The target was a single-stranded DNA-binding protein from Mucilaginibacter, of a family that coats and protects unpaired DNA.

Target sequence: MLNRNTVNKVILMGYISNAPRWHKVESQLFLCFTLVTTERIKTVGEQQVHEEQHKVSVPANLADADVLVKGTTLYLQGRLQTKMVLDENKVRHYRSEIVALGIEPIEIKTPVLAQTAIH

Starting binder, a nanobody numbered sequentially along its chain: QVQLVESGGGLVQAGGSLRLSCAASGSISNINSSGWYRQAPGKQRELVATIYSLGSTYYADSVKGRFTISRDNAKNTVYLQMNSLKPEDTAVYYCRHTALVGGEPPEYWGQGTQVTVSS

Modelled complex:
Amino acid sequence: MLNRNTVNKVILMGYISNAPRWHKVESQLFLCFTLVTTERIKTVGEQQVHEEQHKVSVPANLADADVLVKGTTLYLQGRLQTKMVLDENKVRHYRSEIVALGIEPIEIKTPVLAQTAIH
Amino acid sequence: QVQLVESGGGLVQAGGSLRLSCAASGSISNINSSGWYRQAPGKQRELVATIYSLGSTYYADSVKGRFTISRDNAKNTVYLQMNSLKPEDTAVYYCRHTALVGGEPPEYWGQGTQVTVSS
């Protein structure tokens, strides 16, 4: 309907690195966790593994606590959200997080020979 | 206006099979997940199985290996094949869809279909 010239979309695939926790913000409930993504980055002629930690909030209607647990690999579509907080000295701090718009667990298949034949 | 209609419930002997269907009357776009929940009398509603937009599935431990969720996108229908049924599977089964949306994403629930497994 509206003509818009902006985009705020994040697509990630990574794993949950900590135990998710419920948080309530202004009567809305979110399941919150850190999602880790890894990539190989070439620096000064060498390849190195780089990890990024992303703070993710999942609205309760998208969150299933039985699915979203530490170690789960996820495909996530979301948006960036910047929050402003004041510290005890009234200094403003800005913190980015990702609000999930869609989320899907991804399972890593283990080859059958690796699980059955070696034992 | 979208309505979800479950069918396929009924009375079955332990060890038997049933196939539940959930048909949507109307178009649902941008689906994040489609799934089945169940509720026995005096108990809380619990997640049974979910199929996500990219095809990943989740099953509760109590039904793994016995139940299979599937989807026919051409018919806007989600199925739950229930094999090796046990008396503890007795419950009202509800279909649910969630959508990929920002803010307050819509979710849709069916009216429920009774499954009774006799010993």

The site combined a strand, running from Leu101 to Pro105, with nearby Tyr75 and a short helix and loop carrying Asn61, Leu62, Asp64, Asp66 and Val67. The nanobody's CDR2 loop lay against the strand around Glu104, while CDR3 reached Asn61. All structures and effects on binding described here were computed predictions, not measurements.

Trial 1, Ser56Leu + Tyr58Phe + Arg96Val, came out far behind the starting design in the prediction. In CDR2, Ser56 had hydrogen-bonded to target Glu104 and the Pro105 backbone, and Tyr58 had rested on target Asp66 and Val67. In CDR3, Arg96 had bonded to the target's Asn61 backbone. Each mutation removed a polar group, but the variant could not be placed reliably, and their effects could not be separated.

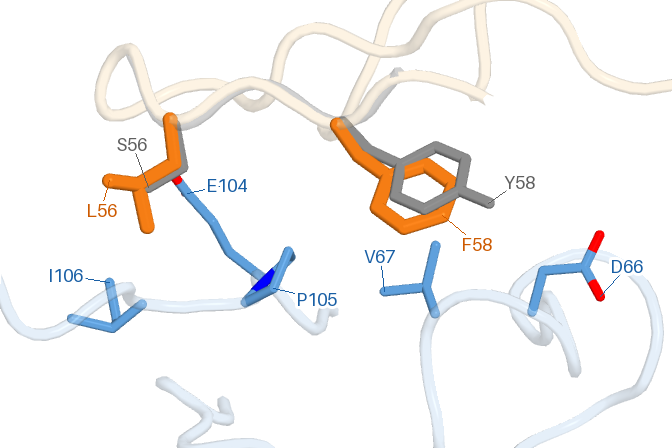
Ser56Leu and Tyr58Phe laid onto the earlier pose near target Asp66, Val67, Glu104 and Pro105, with old side chains gray, new ones orange and target residues blue. Dashes in these pictures mark polar contacts in a single prediction; the text goes by what most predictions agree on, which may be fewer bonds.

In trial 2, Leu54Ala came out behind. This CDR2 leucine had packed against target Tyr75 and Glu104 while its backbone bonded to Glu104. Alanine left the binding mode uncertain, plausibly because a methyl group is too short to cover the tyrosine ring.

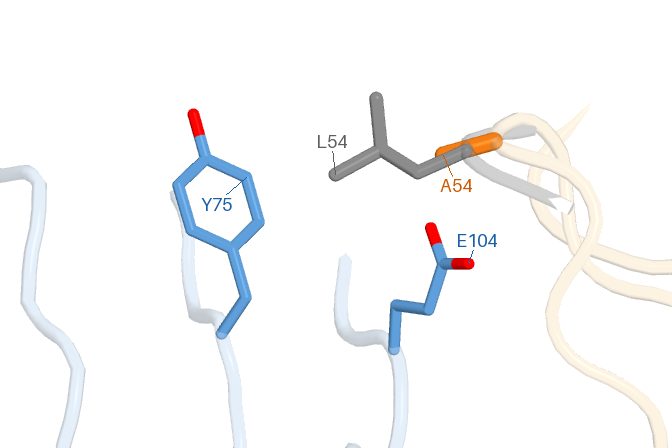
Leu54Ala beside target Tyr75 and Glu104.

Leu54Ser, in trial 3, also fell behind in the prediction and gave no dependable pose. Serine, like alanine, retains the backbone groups needed to bond to target Glu104, so both results suggested that leucine's nonpolar side chain mattered.

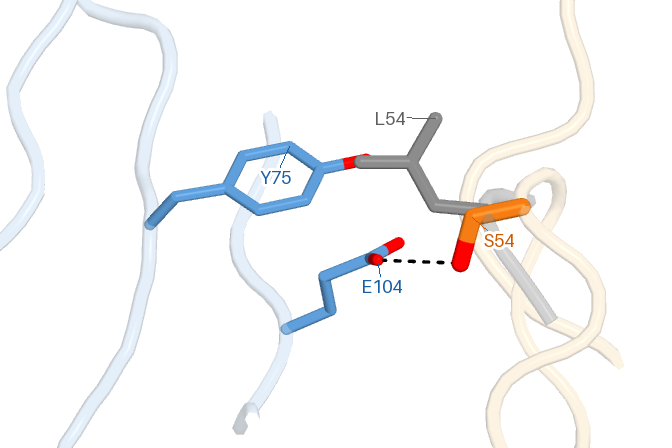
Leu54Ser beside target Tyr75 and Glu104.

Trial 4 combined Asn32Asp + Tyr52Val + Leu54Ile and came out behind. Asn32 in CDR1 had touched target Leu62 and bonded to the Ile103 backbone, while Tyr52 in CDR2 had lain against target Glu104 and Pro105. The variant lost a hydrogen-bond donor and an aromatic ring, and changed the branching beside target Tyr75. With its placement unresolved, any of these could have contributed.

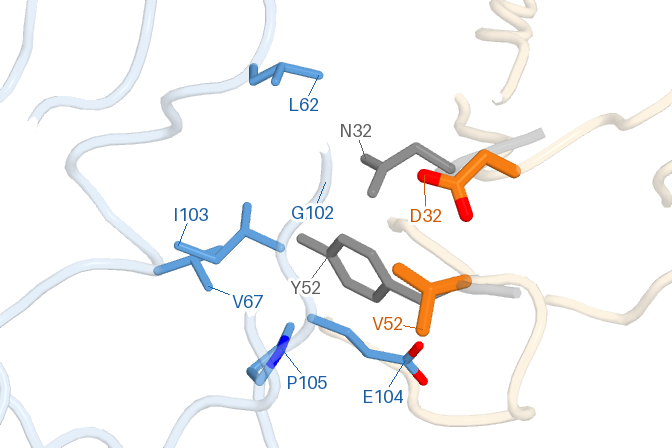
Tyr52Val and Asn32Asp laid onto the earlier pose near target Leu62, Ile103, Glu104 and Pro105.

The prediction put trial 5, Tyr52Lys + Arg96Tyr + Ala99Tyr, far behind. It removed both the ring lying on the target strand and the arginine bonded to target Asn61, and added bulk in CDR3 where Ala99 had only grazed target Leu62. No reliable complex emerged to show which mattered most.

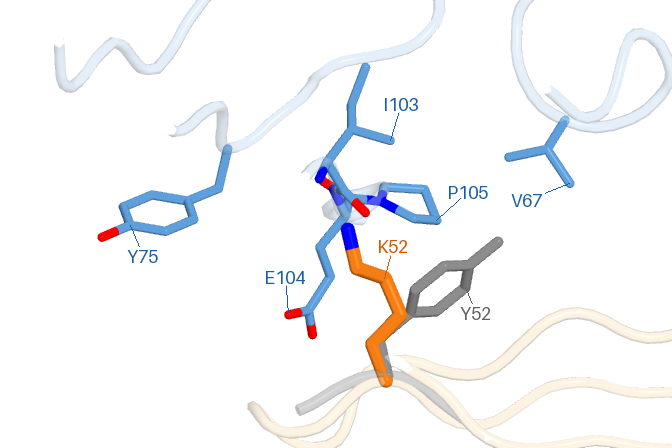
Tyr52Lys laid onto the earlier pose near target Ile103, Glu104 and Pro105.

Pro106Glu, in trial 6, came out ahead in the prediction. The CDR3 proline had made no consistent contact, and the glutamate only brushed target Asn61, although the binder's neighbouring Glu107 now packed against that residue. Removing the proline's backbone constraint may have let the loop settle differently. This variant became the best design so far.

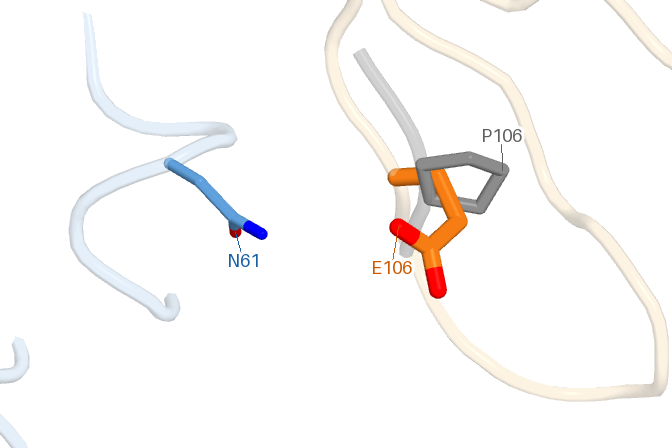
Pro106Glu beside target Asn61.

Trial 7 added Pro105Phe to that design and came out far behind it. The binder's Pro105 had nestled against target Pro59 and Leu62, with its backbone bonded to Asn61. Phenylalanine yielded no trustworthy pose, perhaps because this close fit required a compact, rigid residue.

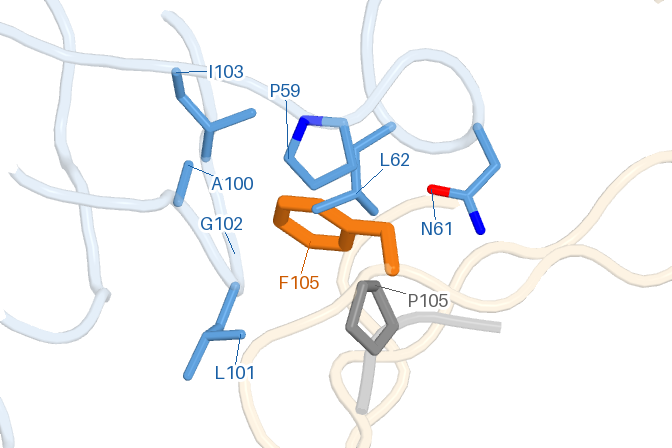
Binder Pro105Phe laid onto the earlier pose near target Pro59, Asn61 and Leu62.

In trial 8, Thr98Asn finished behind the best design so far. The CDR3 threonine had lightly touched target Asn61 and Leu62, whereas asparagine formed a hydrogen bond to the Asn61 backbone. The contacts therefore did not explain the loss, and an added bond was no guarantee of a better prediction.

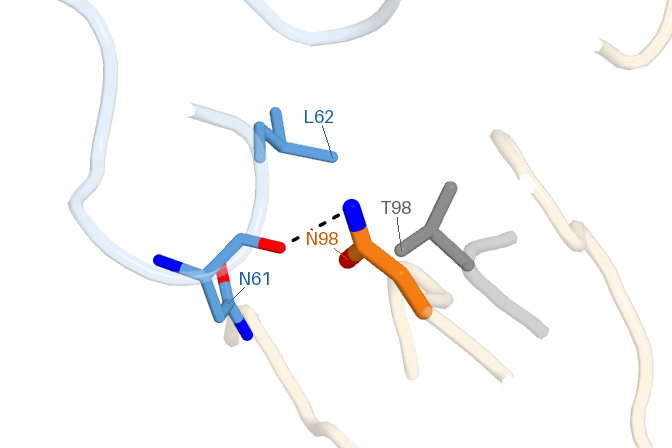
Thr98Asn beside target Asn61 and Leu62.

Glu107Arg, in trial 9, came out far ahead in the prediction. The CDR3 glutamate had simply packed against target Asn61. Arginine kept that contact, bonded to the backbones of target Asn61 and Ala63, and formed a salt bridge with Asp64. Its long, positively charged side chain probably suited a loop offering both carbonyl oxygens and a carboxylate. Elsewhere, binder Gly55 gained a backbone bond to target Glu104 and binder Pro105 packed against Asn61, while Arg96 gave up its bond to Asn61. The mutation was carried forward with Pro106Glu.

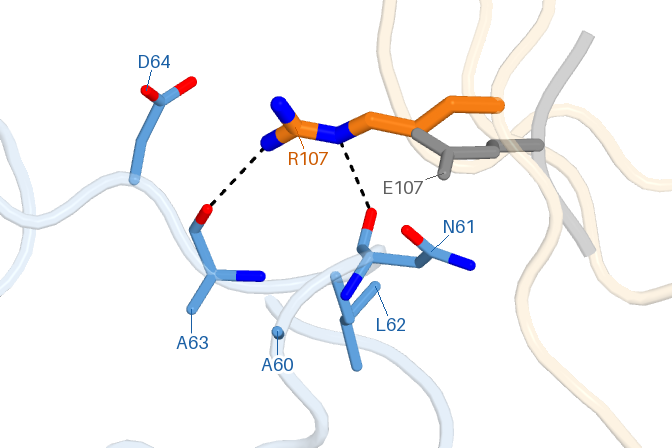
Glu107Arg beside target Asn61, Ala63 and Asp64.

Trial 10, Ser53Asp, fell far behind this new design. The CDR2 serine had made a backbone hydrogen bond to target Glu104, and the variant could not be positioned with confidence. Adjacent negative charges may have been unfavourable in this particular sequence, although the backbone bond itself did not call for serine.

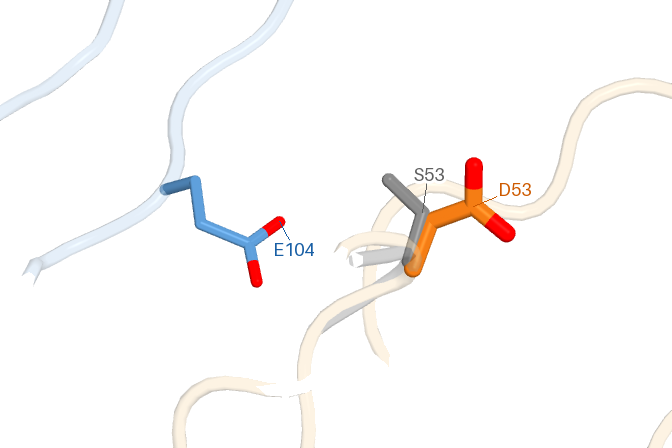
Ser53Asp laid onto the earlier pose near target Glu104.

With Tyr58Asp, trial 11 came out far behind in the prediction. Tyrosine had covered target Asp66 and Val67, and its replacement left no convincing pose. Aspartate probably offered too little surface to the valine while bringing a like charge towards Asp66.

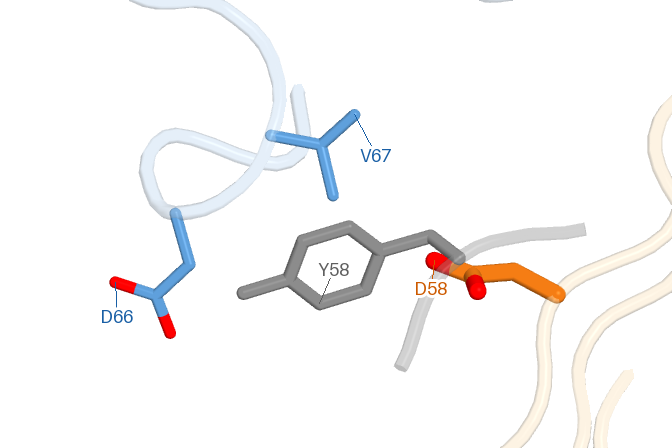
Tyr58Asp beside target Asp66 and Val67.

Tyr52Arg put trial 12 far behind as well. The tyrosine had by then lain along target Ile103, Glu104 and Pro105, whereas the arginine variant had no well-defined placement. Even beside an acidic residue, a positive charge apparently could not substitute for that packing.

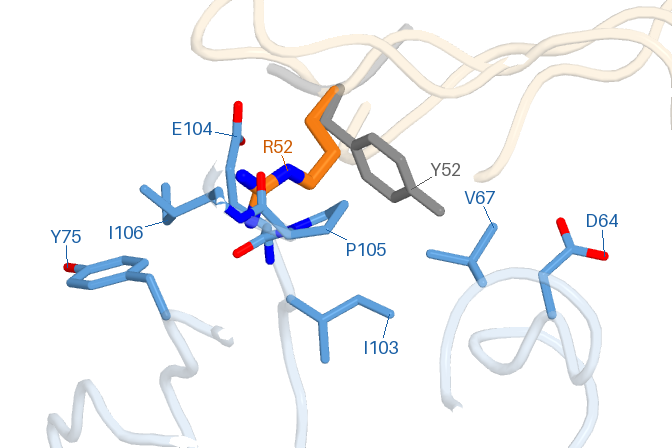
Tyr52Arg laid onto the earlier pose near target Asp64, Ile103, Glu104 and Pro105.

Trial 13, Tyr52Leu + Tyr58Trp + Gly103Asp, came out about level with the best design so far. The nanobody adopted a different pose, in which residue 52 left the strand for target Leu62 and Asp64. Trp58 kept target Val67 but exchanged Asp66 for Pro105 and Ile108. In CDR3, where Gly103 had skimmed target Leu101, the aspartate formed a salt bridge with target Lys24. The new contacts seemed to balance those lost, and the mutations were not retained.

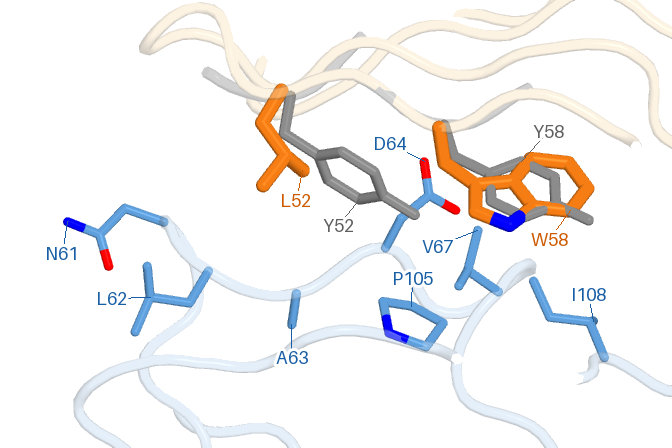
Tyr52Leu and Tyr58Trp near target Leu62, Asp64, Val67, Pro105 and Ile108, with the old binder laid onto the new pose.

In trial 14, the prediction placed Arg107Asp far behind. Aspartate still touched target Asn61 but lost the bonds to the target backbone and the salt bridge with Asp64. The binder's Tyr52, Gly55 and Pro105 also lost contacts with target Ile103, Glu104 and Pro59, respectively. Both acidic residues tried here thus trailed arginine widely, suggesting that its grip on the loop helped steady the wider interface.

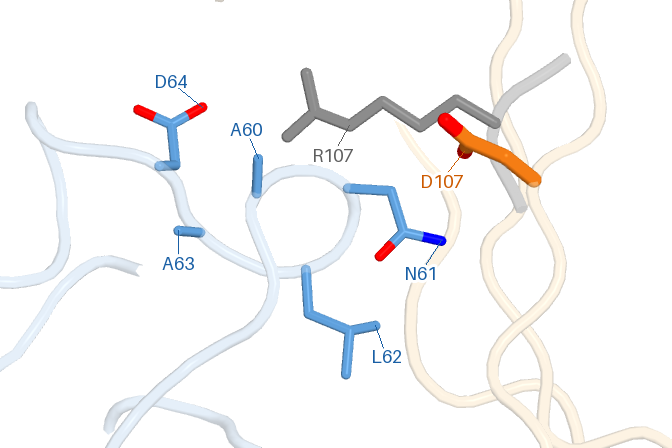
Arg107Asp beside target Asn61, Ala63 and Asp64.

Gly55Val, in trial 15, came out far behind. The glycine backbone had bonded to target Glu104, but valine made no lasting contact and the pose changed. Glycine allows backbone angles that a branched residue resists, so valine may have distorted the CDR2 turn.

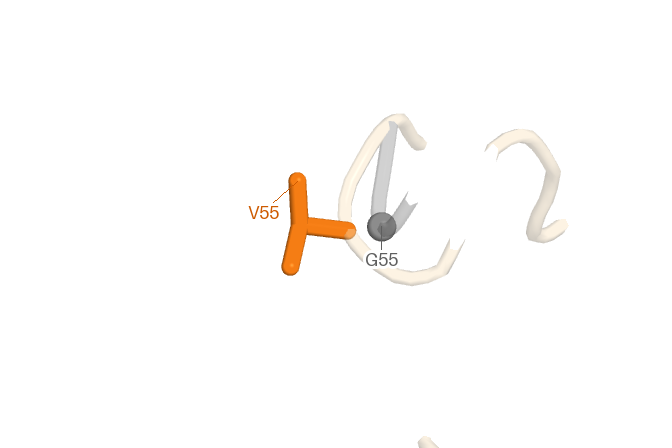
Gly55Val, with the old binder laid onto the new pose and no target residue near enough to draw.

Trial 16 introduced Asn32Arg + Ser53Asp + Thr98Ser and came out ahead in the prediction. Arg32 stayed against target Leu62, lost the contact with Gly102, and bonded to the backbone of Leu101 instead of Ile103. Asp53 preserved the backbone bond to target Glu104, while Ser98 kept threonine's packing on Leu62 and added a bond to the Asn61 backbone. Binder Leu47 and Leu100 gained contacts with target Asp66 and Leu62, respectively, although Tyr52 drew away from Ile103 and Glu104, and Gly55 lost its bond. Since Ser53Asp alone had fallen far behind, one or both partners presumably offset or removed its cost. All three mutations were kept.

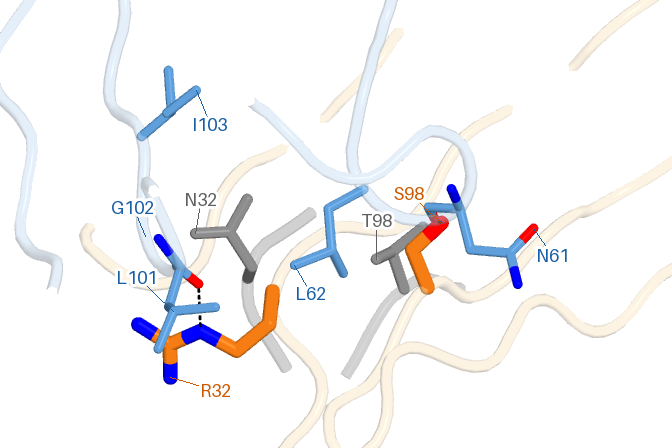
Asn32Arg and Thr98Ser beside target Asn61, Leu62, Leu101 and Ile103.

Leu54Tyr + Tyr58His + Ser98Tyr, in trial 17, came out far behind that design. In an altered pose, residue 54 moved from target Tyr75 and Glu104 to Leu62 and the Ile103 backbone. Residue 58 left target Val67 for Ile106, Ile108 and the Pro105 backbone, and residue 98 traded Asn61 and Leu62 for Asp64. The larger tyrosines may not have fitted the earlier arrangement, but none of these mutations was tested alone.

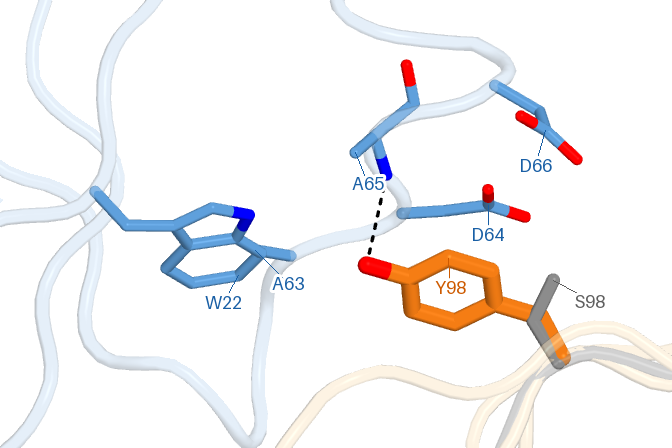
Ser98Tyr near target Trp22, Ala63, Asp64 and Asp66, with the old binder laid onto the new pose.

The best design overall was that of trial 16, carrying Asn32Arg + Ser53Asp + Thr98Ser + Pro106Glu + Glu107Arg. It came out far ahead of the start, with a confidently predicted interface.

Final sequence: QVQLVESGGGLVQAGGSLRLSCAASGSISNIRSSGWYRQAPGKQRELVATIYDLGSTYYADSVKGRFTISRDNAKNTVYLQMNSLKPEDTAVYYCRHSALVGGEPERYWGQGTQVTVSS

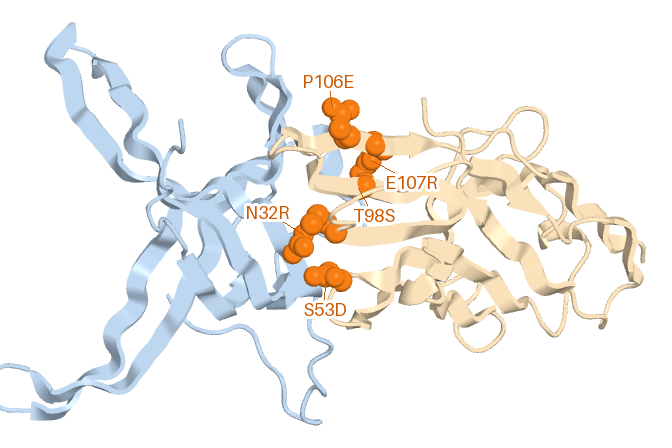
The final complex, with the target pale blue, the binder pale orange and side chains that differ from the start as orange spheres.

Taken together, the predictions favoured a binder that held both parts of the site. At the target's Asn61 to Asp64 segment, the clearest preference was for arginine at binder position 107, which supplied hydrogen-bond donors and a complementary charge. Binder Tyr37, Tyr52 and Arg96 also engaged Asp64 in the final model. Around target Leu62, the favoured design kept a compact proline at 105, accompanied by Leu100, Arg32 and Ser98, the last two supported only as part of a combination. Glutamate was preferred to proline at 106. Along the strand bearing Glu104, the predictions favoured nonpolar leucine at 54, glycine at 55 and large packing residues at 52 and 58, with Ser56 providing hydrogen bonds. They disfavoured acidic residues at 107, aspartate at 58, positive charge at 52, small side chains at 54, added bulk at 55 or 105, and aspartate at 53 without its accompanying mutations.